# Reading a nanobody interface on an AlpA family protein

The target is an AlpA family phage regulatory protein from an unclassified Bradyrhizobium, possibly a single domain of it. The binder is a 114-residue nanobody.

Target sequence: MSSAPTCKFFLIDELAERLPFSTVTMWRMERKGRFPRRVRISPGKVAWRKSDVEAWEADPEGWCSPTGALLGQSKVA

Starting nanobody: QVQLVETGGGLVQPGGSLRLSCTASGFISSKRSRTWYRQAPGKQRELVAVIYGLFGSTNYTDSVRGRFTISRDNTKNMVYLQMNSLKPEDTAVYYCNVAGSDSWGQGTQVTVSS

Predicted structure:
């Protein structure tokens, strides 16, 4: 059974079991820099890094996107 | 399939307090967020408070911040909403829920009469 690509990511269904937000709400929060950005893990498939979601969950109200803080860490897929 | 029962509602005067309780049947992973919603007549159901599973961080809608407190007891699978300084605009049916669940209880009526 091949599941290795998802071990570091939450898929949308997994997030829906943890967080009380609709997909639309999460997208709006993401656009405002108030929720971790999704990443493309394959053509047509997106996910969220578990480490990012867990960091957000530690301080949901105060969390901000770390844009520009780690140059070279983000690659547009 | 989780069944949820809300209790603790009632009639109170403005400025009063109530404590709501949420009992759940069945297993709920401690990593799932727990929530309180409310619905006044003619309005959409709105999120009032959330307690997140991983660290127990909380958040509230602006109209209740500083007056309501969500808390949980994972050993008893219980969630609570302490409501202080109640106002007539808090009048609603209150529902608890669990992230990922489409099942709702009957709710508990809170009425704040002037």
């Amino acid at each position: 059974m091949s599941s290795a690509p998802t071990c570091k990511f939450f898929l949308i269904d997994e997030l829906a079991e943890r967080l009380p937000f609709s997909t639309v709400t999460m997208w709006r929060m993401e656009r405002k820099g108030r929720f971790p950005r999704r990443v493309r893990i394959s053509p047509g498939k997106v996910a969220w890094r578990k480490s990012d979601v867990e960091a957000w969950e530690a301080d949901p109200e105060g969390w901000c996107s770390p844009t520009g803080a780690l140059l070279g860490q983000s690659k547009v897929a | 399939q989780v069944q949820l029962v809300e209790t603790g509602g009632g009639l109170v005067q403005p400025g009063g307090s109530l404590r709501l309780s949420c009992t759940a049947s069945g297993f709920i992973s401690s990593k799932r967020s727990r929530t309180w919603y409310r619905q006044a007549p003619g309005k959409q159901r709105e999120l009032v408070a959330v307690i997140y599973g991983l660290f127990g961080s909380t958040n509230y809608t602006d109209s209740v911040r500083g007056r309501f407190t969500i808390s949980r007891d994972n050993t008893k699978n219980m969630v609570y909403l302490q409501m202080n300084s109640l106002k007539p605009e808090d009048t609603a049916v209150y529902y608890c829920n669990v992230a990922g669940s489409d099942s709702w209880g009957q709710g508990t009526q809170v009425t704040v009469s002037s």

Every structure and binding effect here comes from computation, not measurement. Residues are numbered sequentially along each chain, without an antibody numbering scheme.

The nanobody sits across two stretches of the target. The first is a helix ending in A16, E17 and R18, followed by a loop carrying L19, P20 and F21. Here the binder's S33, in CDR1, hydrogen bonds to the backbone of R18, while its T35 and V50 rest on P20. In CDR3, A99 lies against the target's R18 and L19, and G100 makes a backbone hydrogen bond with A16.

The second stretch, helical from E54 to A58 and then a loop at P60 and E61, faces mostly CDR2. The binder's Y52 bridges both stretches, G53 through F55 and S57 gather around the target's E57, and framework residue R65 forms a salt bridge with E61.

Each variant is built on the working design, the best so far, and compared with it. Substitutions always refer to the binder.

## S33->D and A99->Y

In the S33->D, A99->Y variant, the binder's predicted hold on the target is far weaker. S33 normally bonds to the target's R18 backbone, and A99 fits against R18 and L19. The variant has no reliable pose, so its new contacts are unknown. Aspartate cannot donate a hydrogen bond as serine's hydroxyl does, and tyrosine needs much more room than alanine. Either could be responsible.

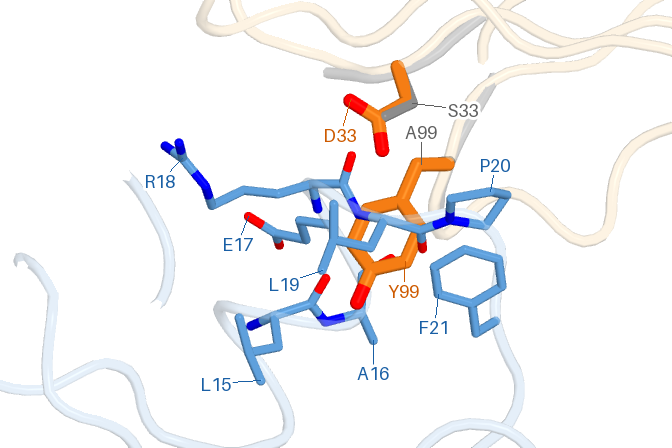
S33->D and A99->Y overlaid on the earlier pose near target residues L15 to F21, with old side chains gray, new ones orange and the target blue. In every panel, a dashed line is a polar contact in that particular model; the discussion ignores those that don't recur across predictions.

## S33->R and N59->L

Predicted affinity with S33->R and N59->L declines steeply from the working design. Arginine puts a long, positive side chain where serine meets the target's R18, which could bring both crowding and repulsion. N59, in CDR2, only grazes the target's E61. With no dependable placement for the variant, the two effects cannot be separated.

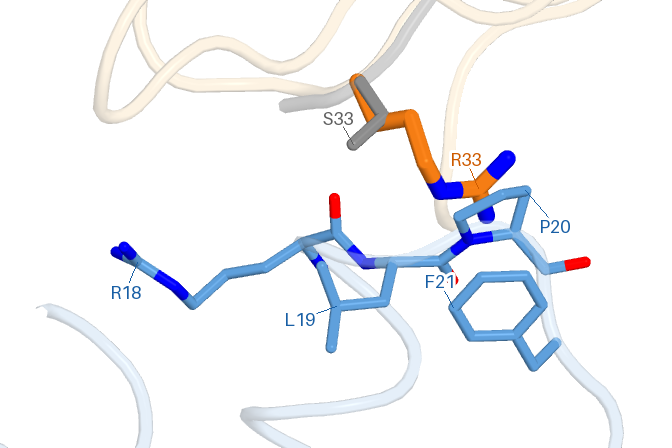
S33->R overlaid on the earlier pose, beside target R18, L19, P20 and F21.

## L54->Y

L54->Y, compared with the working design, produces much looser predicted binding. The CDR2 leucine lies against the target's E54 and E57, and its backbone hydrogen bonds to E57. Tyrosine yields no trustworthy complex. Glutamates have nonpolar stems that a leucine can nestle against, and a long, rigid ring may fit them less well.

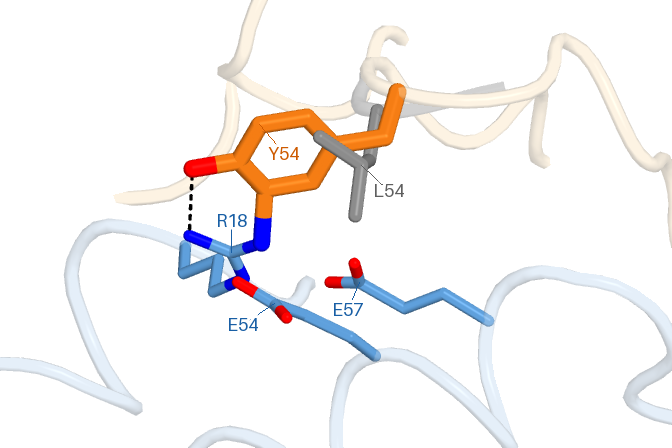
L54->Y with target R18, E54 and E57.

## S33->I and Y52->Q

For modelled binding, S33->I with Y52->Q is very harmful. Isoleucine removes the hydroxyl beside the target's R18 backbone. Glutamine replaces a ring that touches the target's L19, F21, W56, E57 and P60, a largely hydrophobic patch that seems a poor home for a polar amide. Both are plausible causes, and the variant's position is too uncertain to tell them apart.

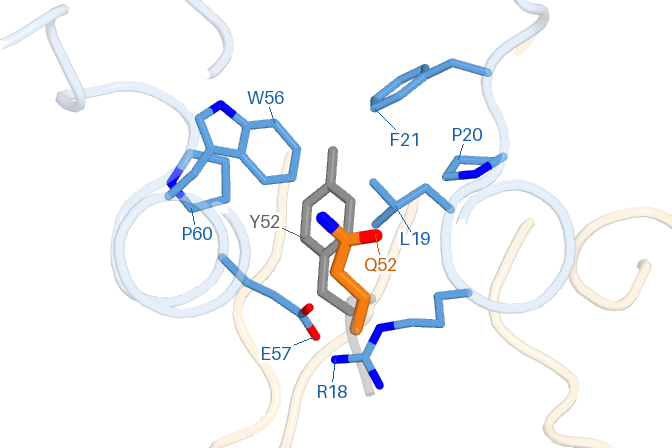
Y52->Q overlaid on the earlier pose, among target L19, F21, W56, E57 and P60.

## L54->F

Incorporating L54->F is expected to reduce affinity sharply. Again, leucine's fit against the target's E54 and E57 gives way to an uncertain pose. Phenylalanine fares poorly even without tyrosine's hydroxyl, which suggests that the ring's size or shape is the trouble.

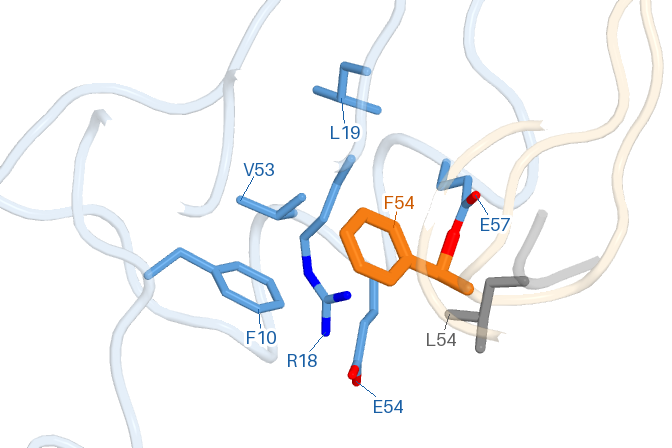
L54->F with target R18, L19, V53, E54 and E57.

## Y52->L

With Y52->L, the computed hold on the target is much weaker, and the binder has no settled placement. Leucine is hydrophobic, but it probably lacks the flat, broad surface that lets tyrosine reach from the target's L19 and F21 across to W56 and P60.

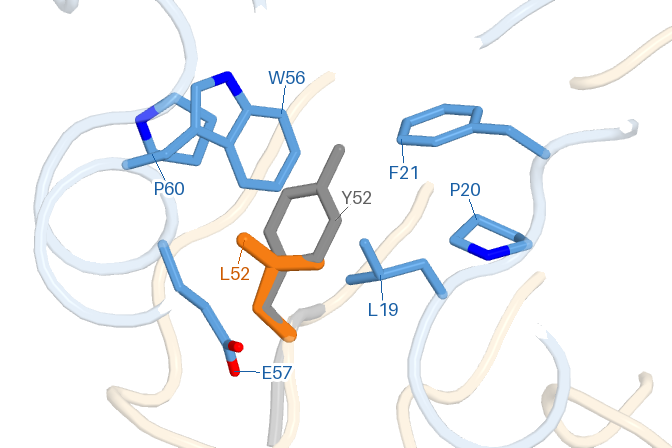
Y52->L overlaid on the earlier pose, among target L19, F21, W56, E57 and P60.

## L54->P and N59->D

Predicted affinity falls far below the working design with L54->P and N59->D, and no clear pose emerges. Proline has no backbone NH and restricts the loop, so it could disturb L54's backbone bond to the target's E57. Aspartate adds a negative charge where N59 brushes the target's acidic E61. Neither is tested alone.

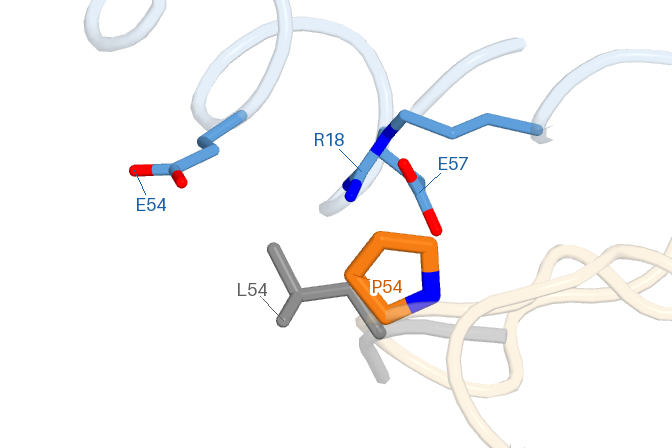
L54->P overlaid on the earlier pose, near target R18, E54 and E57.

## G53->R and S57->V

Together, G53->R and S57->V produce far looser modelled binding. G53 bonds through its backbone to the target's E57, while S57 bonds to the backbones of E57 and A58 and rests on P60. The variant cannot be placed reliably. Arginine might look attractive near a glutamate, but it may crowd a turn built around glycine, and valine lacks serine's hydroxyl.

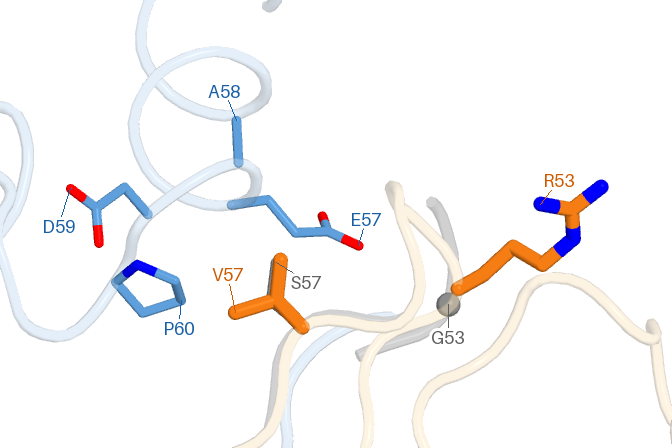
G53->R and S57->V overlaid on the earlier pose, beside target E57, A58, D59 and P60.

## Y52->F and G100->L

For predicted binding, Y52->F with G100->L is beneficial. F52 keeps tyrosine's contacts with the target's L19, F21, W56, E57 and P60. L100 retains glycine's backbone bond with A16, adds another with L19, and lays its side chain against A16, P20 and F21. Nearby, the binder's R32 gains a hydrogen bond to the target's E17 backbone, and A99 trades contact with L19 for E17.

Leucine appears to cover nonpolar surface that glycine leaves bare, although this variant alone cannot divide the credit. Both substitutions enter the working design.

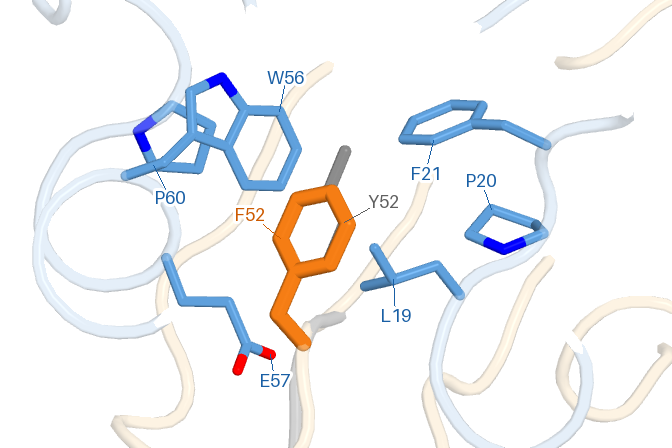
Y52->F among target L19, P20, F21, W56, E57 and P60.

## T35->M and L54->Y

Adding T35->M and L54->Y is predicted to cut affinity severely, leaving no convincing pose. The short T35 rests on the target's P20, where methionine may be too long. Tyrosine again replaces the leucine against E54 and E57. Since it already fares badly alone in the starting design, this says little about methionine.

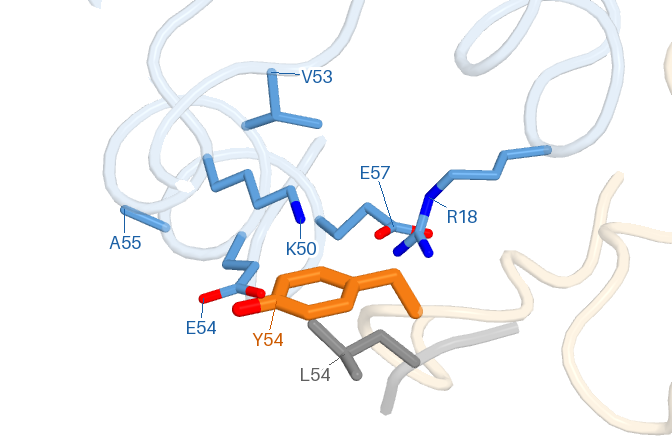
L54->Y overlaid on the earlier pose, near target R18, V53, E54 and E57.

## S33->N and F55->L

In the S33->N, F55->L variant, the modelled hold is far weaker and the placement doubtful. Asparagine can hydrogen bond, but it may not reach the target's R18 backbone with serine's geometry. Leucine removes the CDR2 ring lying on the target's E57 and A58. Every replacement for S33 has come with a second substitution, so the case for serine is only suggestive.

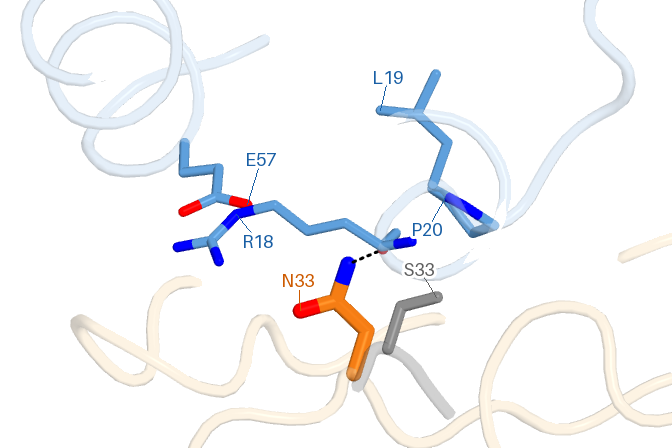
S33->N with target R18, L19, P20 and E57.

## F55->M

Computed affinity with F55->M drops steeply from the working design, with no dependable complex to inspect. This time the change at position 55 stands alone. Methionine is nonpolar but flexible, and the helical surface at the target's E57 and A58 may prefer a rigid, flat cover.

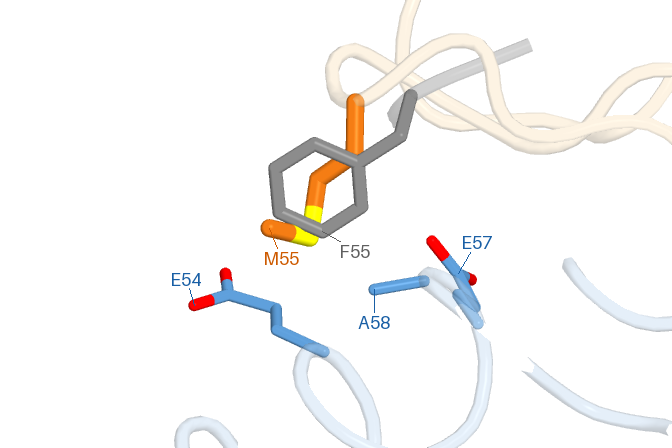
F55->M with target E54, E57 and A58.

## F52->V

F52->V produces much looser predicted binding than the working design, and the pose becomes unreliable. Short, branched valine probably cannot span the patch formed by the target's L19, F21, W56, E57 and P60.

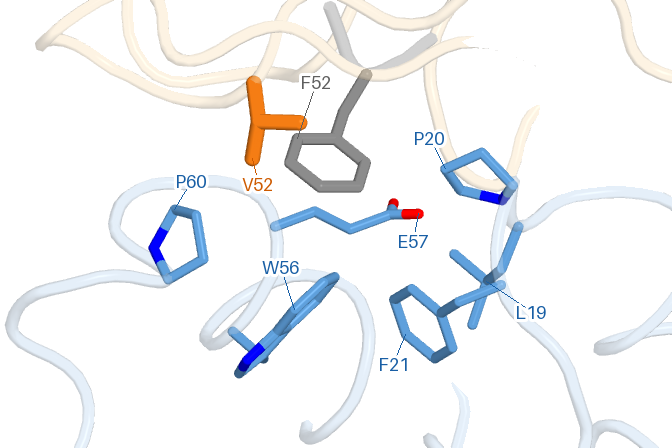
F52->V among target L19, F21, W56, E57 and P60.

## F52->Y

For computed binding, F52->Y is very harmful. Restoring the original tyrosine while keeping L100 leaves no credible pose, so phenylalanine matters in this background. The contacts do not explain why, since both rings touch the same target residues in earlier models. Perhaps the hydroxyl is tolerated with G100 but becomes awkward once L100 also lies against the target's F21.

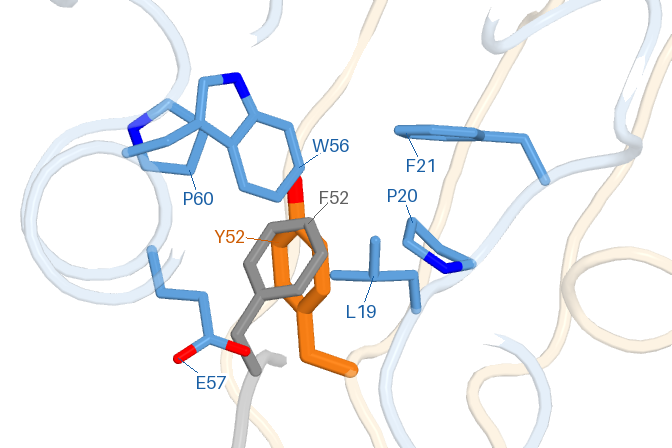
F52->Y among target L19, F21, W56, E57 and P60.

## F52->L

Incorporating F52->L is expected to lower affinity greatly, and the binder's placement is again unresolved. Leucine now fares poorly in place of either ring, supporting the idea that the patch between the target's F21 and W56 needs an aromatic shape as well as a nonpolar surface.

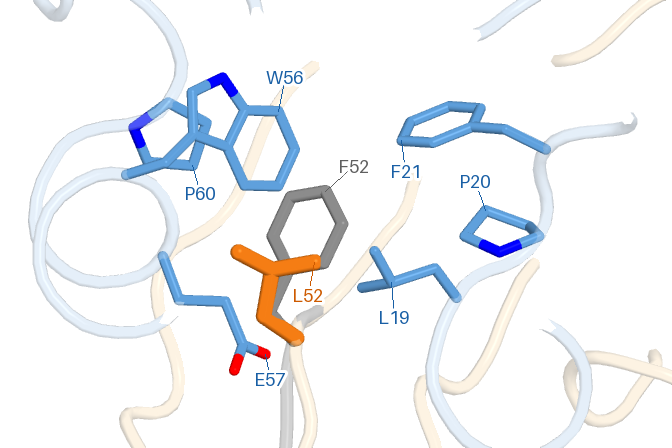
F52->L overlaid on the earlier pose, among target L19, F21, W56, E57 and P60.

## N59->L

In the N59->L variant, the binder's predicted hold on the target is stronger. Where asparagine only skims the target's E61, leucine settles against W56, P60 and E61, plausibly extending the hydrophobic contact made by F52. The binder's R32 also comes to lie against the target's E17. The earlier loss with N59->L may therefore reflect its partner S33->R, though the background differs too. L59 joins the working design.

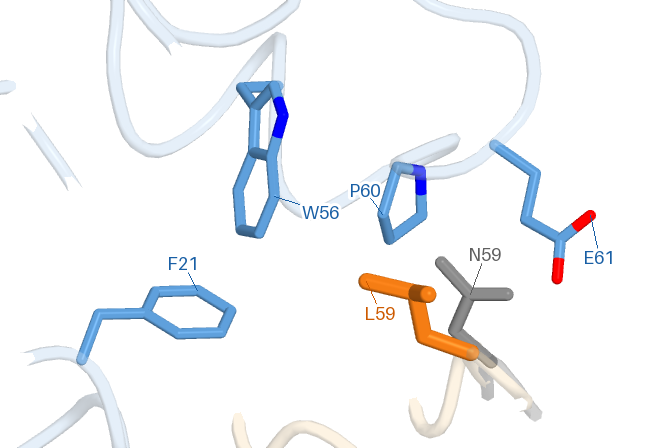
N59->L with target F21, W56, P60 and E61.

## The final design

The best design overall carries Y52->F, N59->L and G100->L.

Final nanobody: QVQLVETGGGLVQPGGSLRLSCTASGFISSKRSRTWYRQAPGKQRELVAVIFGLFGSTLYTDSVRGRFTISRDNTKNMVYLQMNSLKPEDTAVYYCNVALSDSWGQGTQVTVSS

Its predicted binding is far better than that of the start, though the modelled interface is only moderately certain.

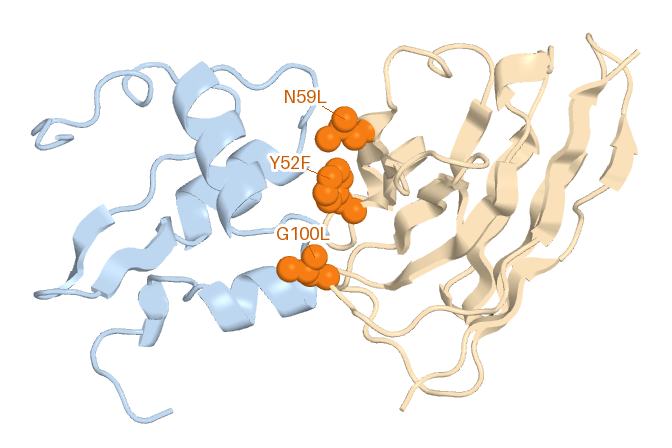
The whole final complex, with the target pale blue, the binder pale orange and side chains that differ from the start as orange spheres.

## What this target wants from a binder

The predictions favor nonpolar side chains of the right shape over the target's L19, P20, F21, W56 and P60. Binder position 52 is central and wants an aromatic ring, specifically phenylalanine when L100 is present. Leucine at 59 extends the coverage over W56 and P60. Leucine at 100 covers A16, P20 and F21, though its benefit is seen only together with F52. Along the target's E54 to A58 helix, the models prefer leucine at binder position 54 and phenylalanine at 55.

Polar contacts surround this core. The binder's S33 and S57 and the backbones of G53, L54 and L100 supply hydrogen bonds, while R32 and R65 form salt bridges with the target's E17 and E61.

The predictions argue against nonaromatic residues at 52, rings at 54 and methionine at 55. Keeping the small S33, T35, G53, S57 and A99 also looks prudent, although each is changed only in combination.